# Designing a minibinder for a GNAT family N-acetyltransferase

The target is a GNAT family N-acetyltransferase from Lentisphaerota.

Target sequence: MMQMRQYQERDLECIVALANKAWRDIRKMSRQALGNKISDVLNPQGDAVSKGEQVRAMALKAPENFMVCEDAGQVVGFICFWMDKQTGVGEIGNNAADADSGLKGIGQMMYRAVLSHFKANGIKVACVSTGLDPAHERARKAYVRAGFNRSLSSIRYYMDLSEYIPPQQAE

Starting binder: MLTEEEFREFFRDIRGLYFYLRHRYGFLSFSQVLRYARDFLKENKKYDGFSEDDLKESLKILFYLFDDDFFFFN

Here is the predicted structure of the unmutated complex.
């Protein structure tokens, strides 16, 4: 049966692999949305930094930031989070479920476990951020389903200036 | 000489500062957070053994895991 537990060092390579798999399409769709010229300027070395290595760096520094979802001894999901007891705010960070597992509800199980953990520790507000672009539509729907029902929105606009001609200035 | 445990304790302090700033001031860029964190480190001698690069690396990890939009293409 699926169950939630604290991340352990033996889980590292599994969550790295899950992260790389989950972010592959996100990076592709983002390049499609911005175009190659803008994307190459924003990431001049390409998409070399994998999400898996970012997850590895965090897990090595702060394993307490992670829980995993396990089914029949196999890690099928991970979730990163933190609680700030001074402000009473808890935050969900990067998370991913194994799309190839054939299991349903992994993400919702992870969100419920973390939200329950927050509440048990006196947290009053839970938050999570995700993008408004199409690549993050699944994440947006998952968070609304989990009960995140208030939001503030922002948009970052980009312009390729290589062909921009400033208006003529008076001399 | 800094040990692995000392770097982890440093990271945890930077994590606390990161979430404090994030929850108090809302949307801040990497450069804005770095500016606050740099000043915080200069005013506390317990961090004298840590470099600017140690600080930047700790902040990058936090931004990657909690603020995807900031490092979307970096």
């Amino acid at each position: 049966m699926m169950q939630m537990r604290q991340y352990q060092e033996r889980d590292l390579e599994c969550i790295v692999a899950l992260a790389n798999k989950a972010w592959r399409d996100i990076r592709k769709m983002s390049r499609q949305a911005l175009g190659n010229k803008i994307s190459d300027v924003l990431n001049p070395q390409g998409d070399a930094v994998s999400k898996g290595e970012q997850v590895r760096a965090m897990a090595l520094k702060a394993p307490e930031n992670f829980m995993v979802c396990e089914d029949a001894g196999q890690v099928v999901g991970f979730i990163c989070f933190w609680m700030d007891k001074q402000t009473g705010v808890g935050e969900i960070g990067n998370n991913a479920a194994d799309a190839d597992s054939g299991l349903k509800g992994i993400g919702q199980m992870m969100y419920r476990a973390v939200l329950s953990h927050f509440k048990a520790n006196g947290i009053k507000v839970a938050c999570v951020s995700t993008g408004l672009d199409p690549a993050h539509e699944r994440a947006r729907k998952a968070y609304v389903r989990a009960g995140f029902n208030r939001s503030l929105s922002s948009i970052r606009y980009y312009m390729d200036l290589s062909e921009y001609i400033p208006p003529q200035q008076a001399e | 000489m800094l040990t692995e445990e000392e770097f982890r304790e440093f990271f945890r302090d930077i994590r606390g500062l990161y979430f404090y700033l994030r929850h108090r001031y809302g949307f801040l860029s990497f450069s804005q957070v770095l500016r606050y964190a740099r000043d915080f480190l200069k005013e506390n001698k317990k961090y004298d053994g840590f470099s600017e690069d140690d600080l930047k690396e700790s902040l990058k990890i936090l931004f990657y895991l909690f603020d995807d939009d900031f490092f979307f293409f970096n």

Nothing here is measured in a lab: every structure and every outcome is a computed prediction.

## Helix 1, helix 3 and the tail

What does F66Y/D68F do to the starting binder, our first reference?

It is predicted to weaken binding greatly, and no reliable bound structure emerges. In the reference, binder F66 ends helix 3 and rests against target M58 and strand residues C80, F81, E91, I92 and G93. Binder D68, in the tail loop, hydrogen-bonds to target W23 and N94 and forms a salt bridge with K51. An added hydroxyl may fit poorly at 66, and phenylalanine cannot make aspartate's polar bonds.

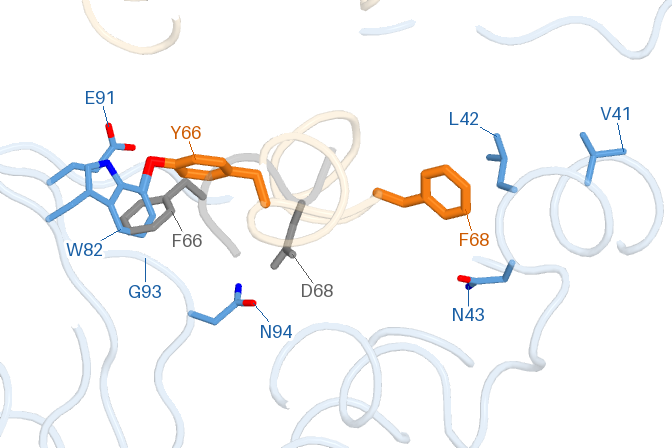
F66Y/D68F near target L42, W82, E91 and N94, with old side chains gray, new ones orange and target residues blue. Here and below, any dashes link polar atoms that lie close in one sampled model; the description keeps to bonds found in a majority of the models.

How does R15E/F19D fare in helix 1?

Predicted binding is far weaker, with no dependable placement. Binder R15 normally pairs with target E64, hydrogen-bonds to N65 and lies against W82, while binder F19 covers target W82 and E91. The mutations put negative charges beside both target glutamates, so repulsion is a likely cause.

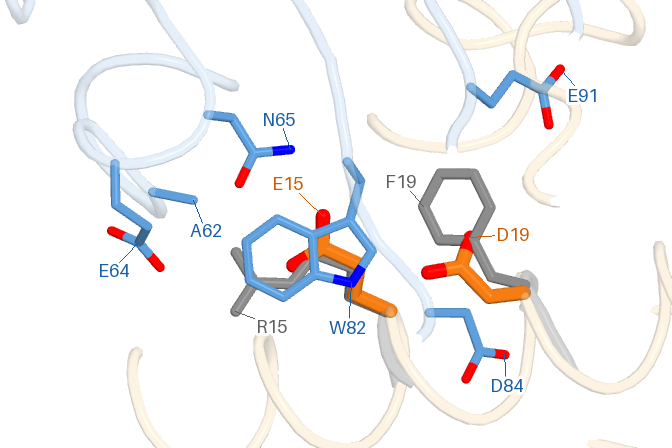
R15E/F19D laid onto the reference pose, near target E64, N65, W82 and E91.

What about R15H/F66Q?

The predicted effect is strongly negative, and the binder's position becomes uncertain. Histidine is shorter than arginine and mostly neutral, so it probably cannot keep the salt bridge to target E64. Glutamine replaces the ring lying on the target's strands with a polar group.

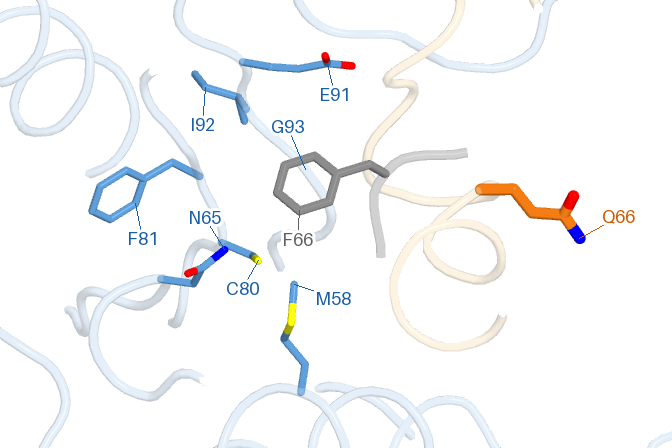
F66Q laid onto the reference pose, near target M58, C80, F81 and I92.

What happens with two tyrosines, R15Y/F66Y?

Predicted binding is much weaker, without a trustworthy complex. Tyrosine at binder position 15 might stack on target W82, but has no charge to offer E64. F66Y again brings a hydroxyl to a closely packed site, though its own cost cannot be separated out.

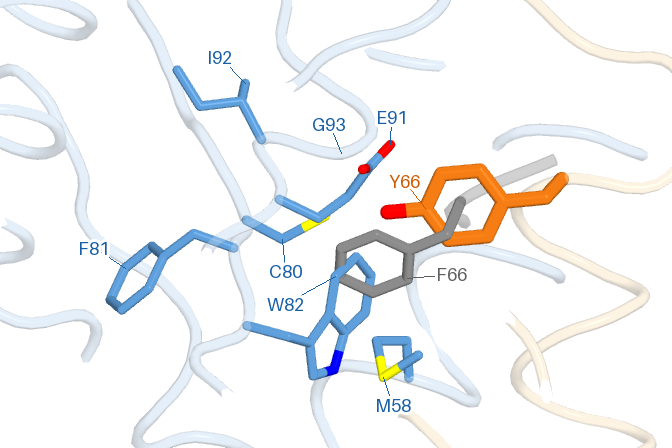
F66Y among target M58, C80, W82 and I92.

How does F19Y/N74T turn out?

This pair is predicted to weaken binding sharply, leaving no clear binding mode. Binder N74, the last residue, has no lasting target contact to lose. Suspicion therefore falls on F19Y, whose hydroxyl may disturb the fit against target W82 and E91, but that is only an inference.

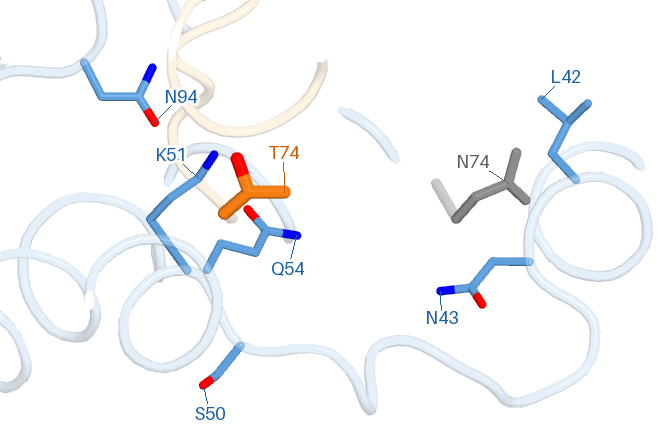
N74T laid onto the reference pose, with target L42, N43, K51 and Q54.

## Around the end of helix 3

What follows from L65N/D68G?

Predicted binding is about the same, and the reference stays. Binder L65 lies against target Q54, M58, C80 and N94, and its backbone hydrogen-bonds to N94. Asparagine keeps the M58 contact and the backbone pairing, while bonding to N94 and the backbone of Q54. Glycine gives up the polar bonds of binder D68, but binder D69 now reaches target W23. Binder L62 also meets target M58 as binder F66 leaves it. These replacements may offset the losses.

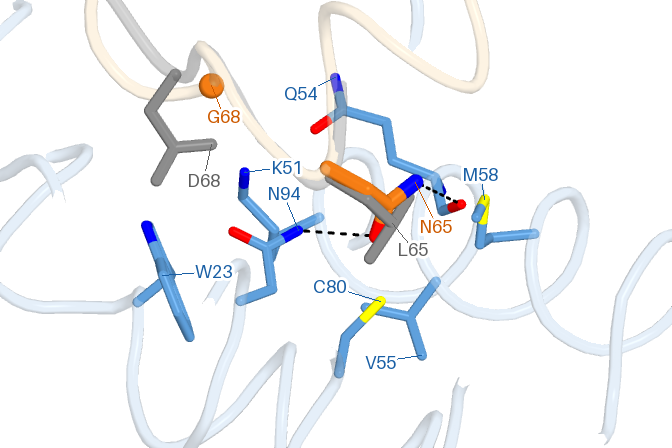
L65N/D68G with target W23, K51, Q54, M58 and N94.

And R15L/L65W?

The predicted effect is heavily negative, with no credible docked structure. Leucine cannot reproduce binder R15's bonds to target E64 and N65. Tryptophan may also be too bulky for the space between target Q54, M58 and C80, which accommodates leucine or asparagine.

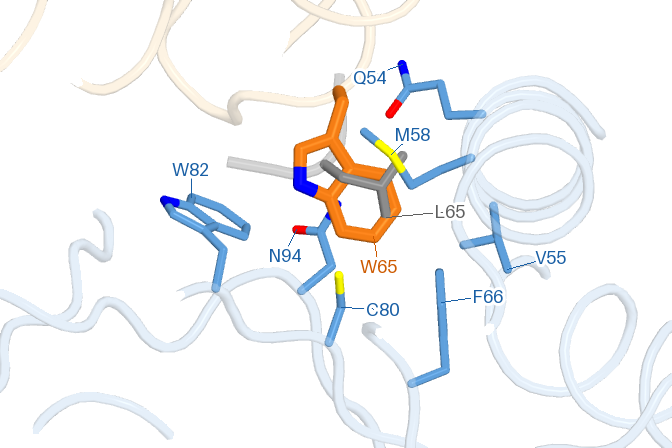
L65W among target Q54, V55, M58, C80 and N94.

What does Y64W/F72L do?

Predicted binding is far weaker, and the complex cannot be modelled with confidence. Binder Y64 leans on target Q54 and hydrogen-bonds through its backbone to K51, both of which tryptophan could in principle do. Binder F72 has no persistent target contact, so the contacts do not explain this result.

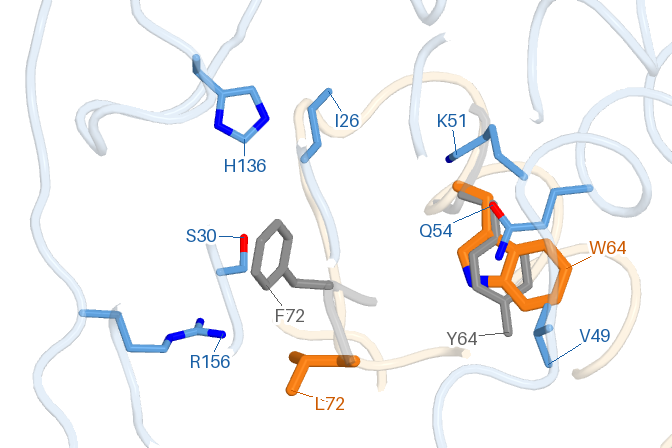
Y64W/F72L laid onto the reference pose, with target I26, S30, K51 and Q54.

What comes of Y64Q/F66Y?

It is predicted to weaken binding severely, with no settled placement. Glutamine removes the binder's ring from target Q54. F66Y has now accompanied a large loss with several different partners, which suggests that its site on the target's strands dislikes the hydroxyl.

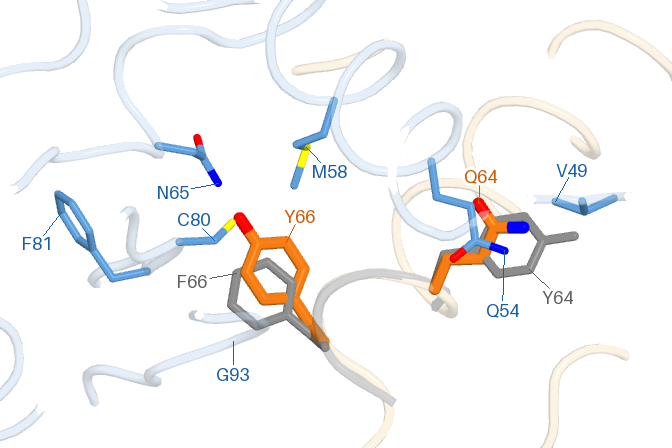
Y64Q/F66Y laid onto the reference pose, near target Q54, M58, C80 and F81.

## Helix 1 and the margins of the interface

How does the binder respond to F11M/R15N?

Predicted binding is much weaker, and no reliable arrangement appears. Binder F11 sits against target M58, K61 and A62, where flexible methionine may fit less snugly. Asparagine at binder position 15 is uncharged and probably too short to span target E64, N65 and W82.

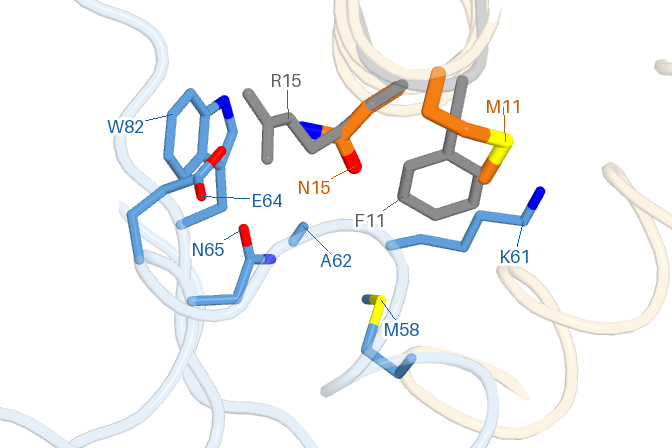
F11M/R15N laid onto the reference pose, near target M58, K61, E64 and W82.

What about F70R/F72S, in the tail?

The predicted effect is strongly negative, leaving the binder's position unresolved. Binder F70 only grazes target R156, and binder F72 holds no stable contact. A new arginine might repel target R156, but the contacts give little explanation for so large a loss.

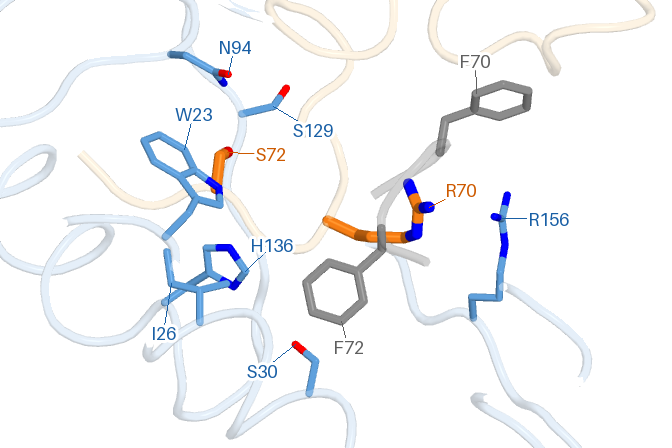
F70R/F72S laid onto the reference pose, with target W23, I26, H136 and R156.

What do two added acids, F7E/S58D, bring?

Predicted binding is stronger, and this design becomes the reference. Binder S58, in helix 3, has no regular partner, whereas aspartate forms a salt bridge with target K61. Binder position 7 only brushes that lysine before and after. Negative charge near target K61 plausibly helps, though neither mutation is tested alone. The gain comes even as binder D68 loses target K51 and binder F73 slips off target L42.

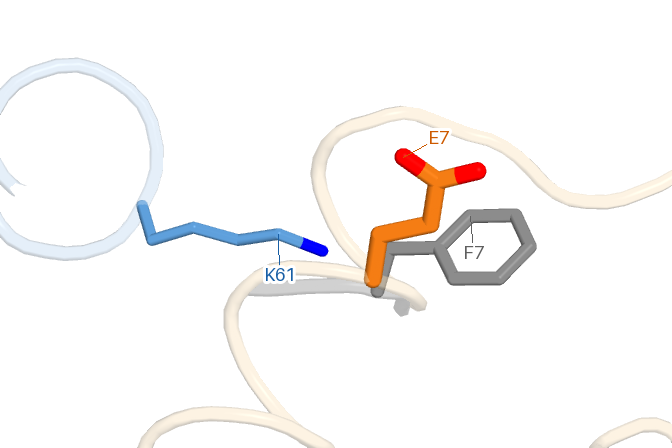
F7E beside target K61.

How does H23R/D68L compare with this reference?

It is predicted to weaken binding. Binder H23 rests on target V89 and hydrogen-bonds to E91, while arginine turns instead to T87 and a salt bridge with D84. Binder D68 here touches target T130 and bonds to the backbone of G131; leucine touches S129 and T130 without that bond. The new salt bridge apparently does not repay what is lost.

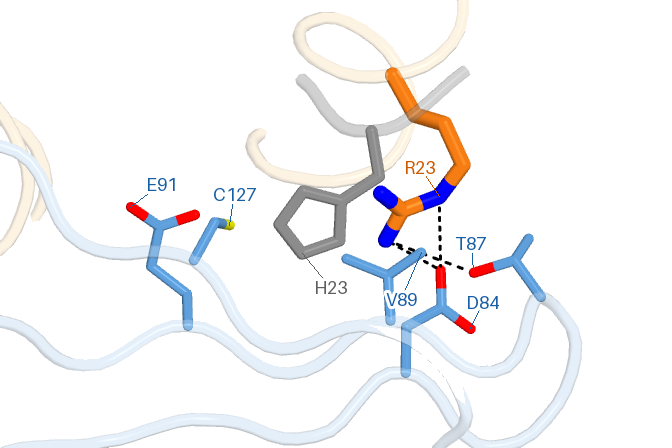
H23R with target D84, T87, V89 and E91.

What happens with F72R/F73L?

The predicted effect is about neutral, so the reference is kept. Binder F72 now lies against target R27 and S30, and binder F73 skims target R156 and Y158. Neither replacement keeps a lasting contact, suggesting that these rings add little in this design.

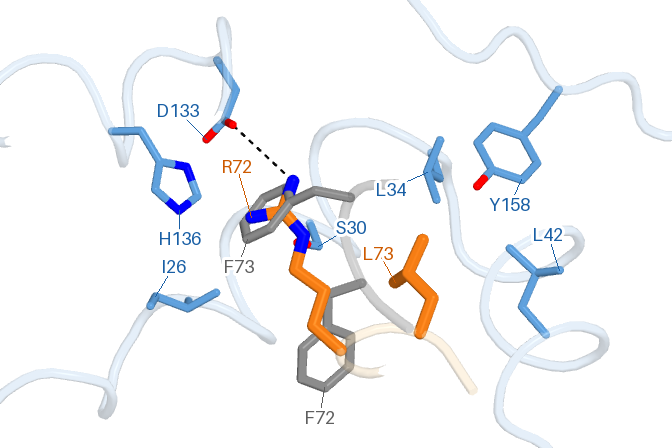
F72R/F73L with target I26, S30, L42 and Y158.

## The aromatic contacts and their surroundings

What does D13A/Y64W do?

The predicted effect is positive, and both mutations are carried into a new reference. Binder position 13 has no steady contact either way, while binder W64 keeps tyrosine's contact with target Q54 and backbone bond to K51. Alanine may stabilize helix 1, or the larger ring may cover target Q54 better, but the contacts cannot decide. Y64W also appears in round 8's large loss, so the accompanying mutations evidently matter.

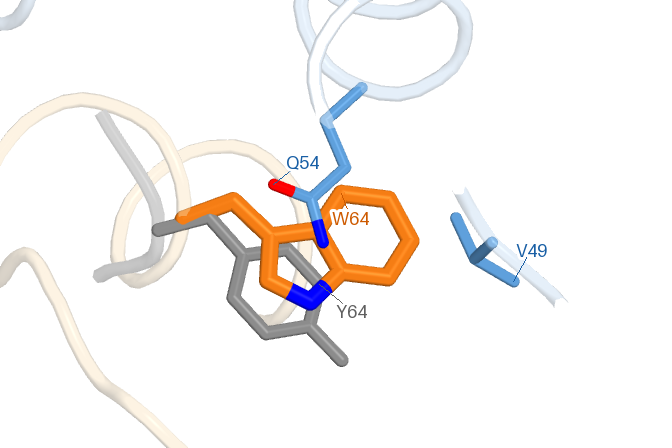
Y64W beside target V49 and Q54.

What if R15M/W64Y is applied next?

Predicted binding is weaker. Methionine still lies against target N65 and W82 but loses arginine's salt bridge to E64 and hydrogen bond to N65. Binder position 64 keeps the same contacts. New links from binder R22, F66 and D69 to target S129, W82 and R27, respectively, do not compensate. The lost polar bonds are a likely cause, although the return to tyrosine may contribute.

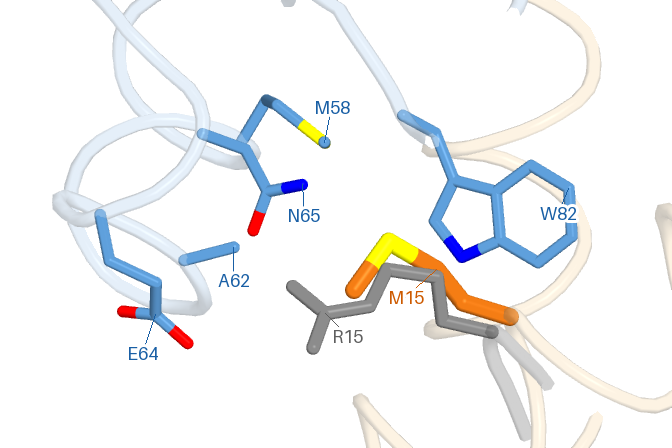
R15M with target A62, E64, N65 and W82.

How does F11W/F73V fare?

The pair is predicted to weaken binding. Binder W11 still meets target M58, K61 and A62, and binder F66 gains target W82. However, binder R8 loses its hydrogen bond to the backbone of target L60, and binder R12 its salt bridge with target E64. The larger ring may nudge helix 1 out of place, since valine at 73 gives up only a glancing touch on target L42.

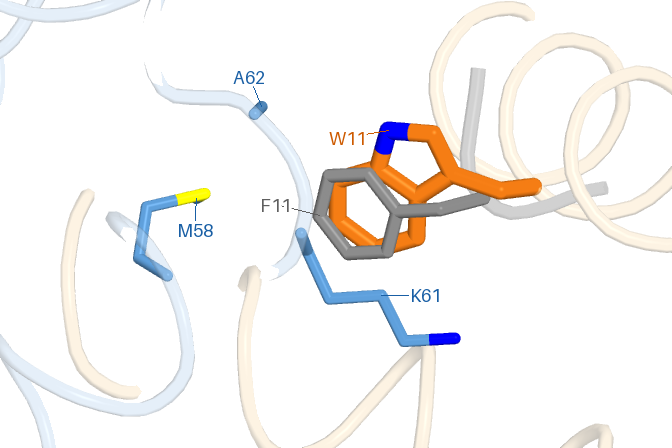
F11W against target M58, K61 and A62.

And F11N/F73M?

Predicted binding is far weaker. Asparagine at binder position 11 leaves target M58 and A62 and hardly reaches K61, while methionine at 73 finds no stable partner. Binder R8 and R15 lose their hydrogen bonds to target L60 and N65. Binder R22 gains target S129 and binder D67 pairs with target R156, but these seem poor substitutes for a well-seated helix 1.

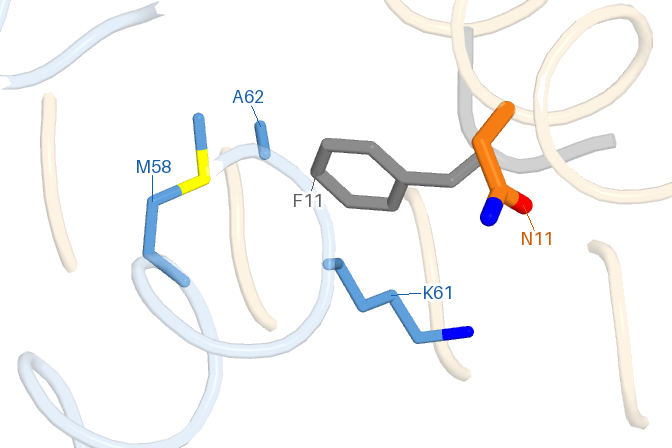
F11N near target M58, K61 and A62.

## The whole complex

Which design is best overall?

It is the round 15 design, carrying F7E/D13A/S58D/Y64W. Its predicted binding is far stronger than the starting binder's, and its interface is modelled with confidence.

Final binder: MLTEEEEREFFRAIRGLYFYLRHRYGFLSFSQVLRYARDFLKENKKYDGFSEDDLKEDLKILFWLFDDDFFFFN

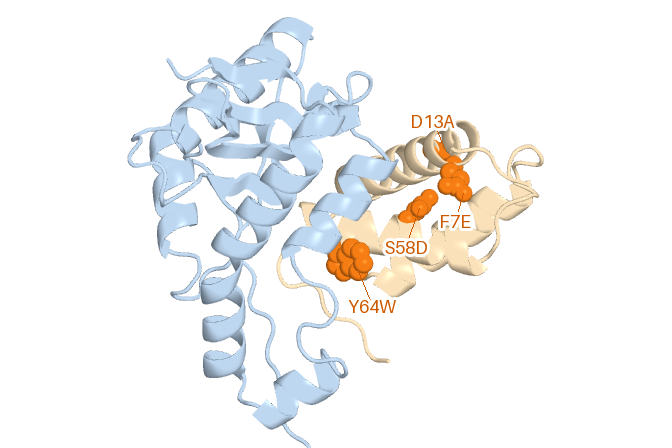
The final complex, with the target pale blue, the binder pale orange and side chains that differ from the start as orange spheres.

## What this target wants from a binder

Which positions carry the interface?

The predictions favor phenylalanine at binder position 11 against target M58, K61 and A62, at 19 against target W82 and E91, and at 66 on the target's strands. They favor arginine at 15, which reaches target E64, N65 and W82 at once; every variant replacing it is predicted to bind more weakly. Binder R8, R12, R22 and I61 add contacts but are never varied.

The best design also has acids at binder positions 7 and 58 near target K61, alanine at 13, histidine at 23 against target V89, and tryptophan at 64 against target Q54. Position 65 accepts leucine or asparagine, with its backbone paired to target N94.

What should be avoided?

The predictions disfavor acids at binder positions 15 and 19, tyrosine at 19 or 66, glutamine at 66, tryptophan at 65, and methionine, tryptophan or asparagine at 11. The tail's contacts shift between designs, yet some changes there accompany large predicted losses, so it calls for caution. Because mutations always come in pairs, each preference for a single position remains an inference.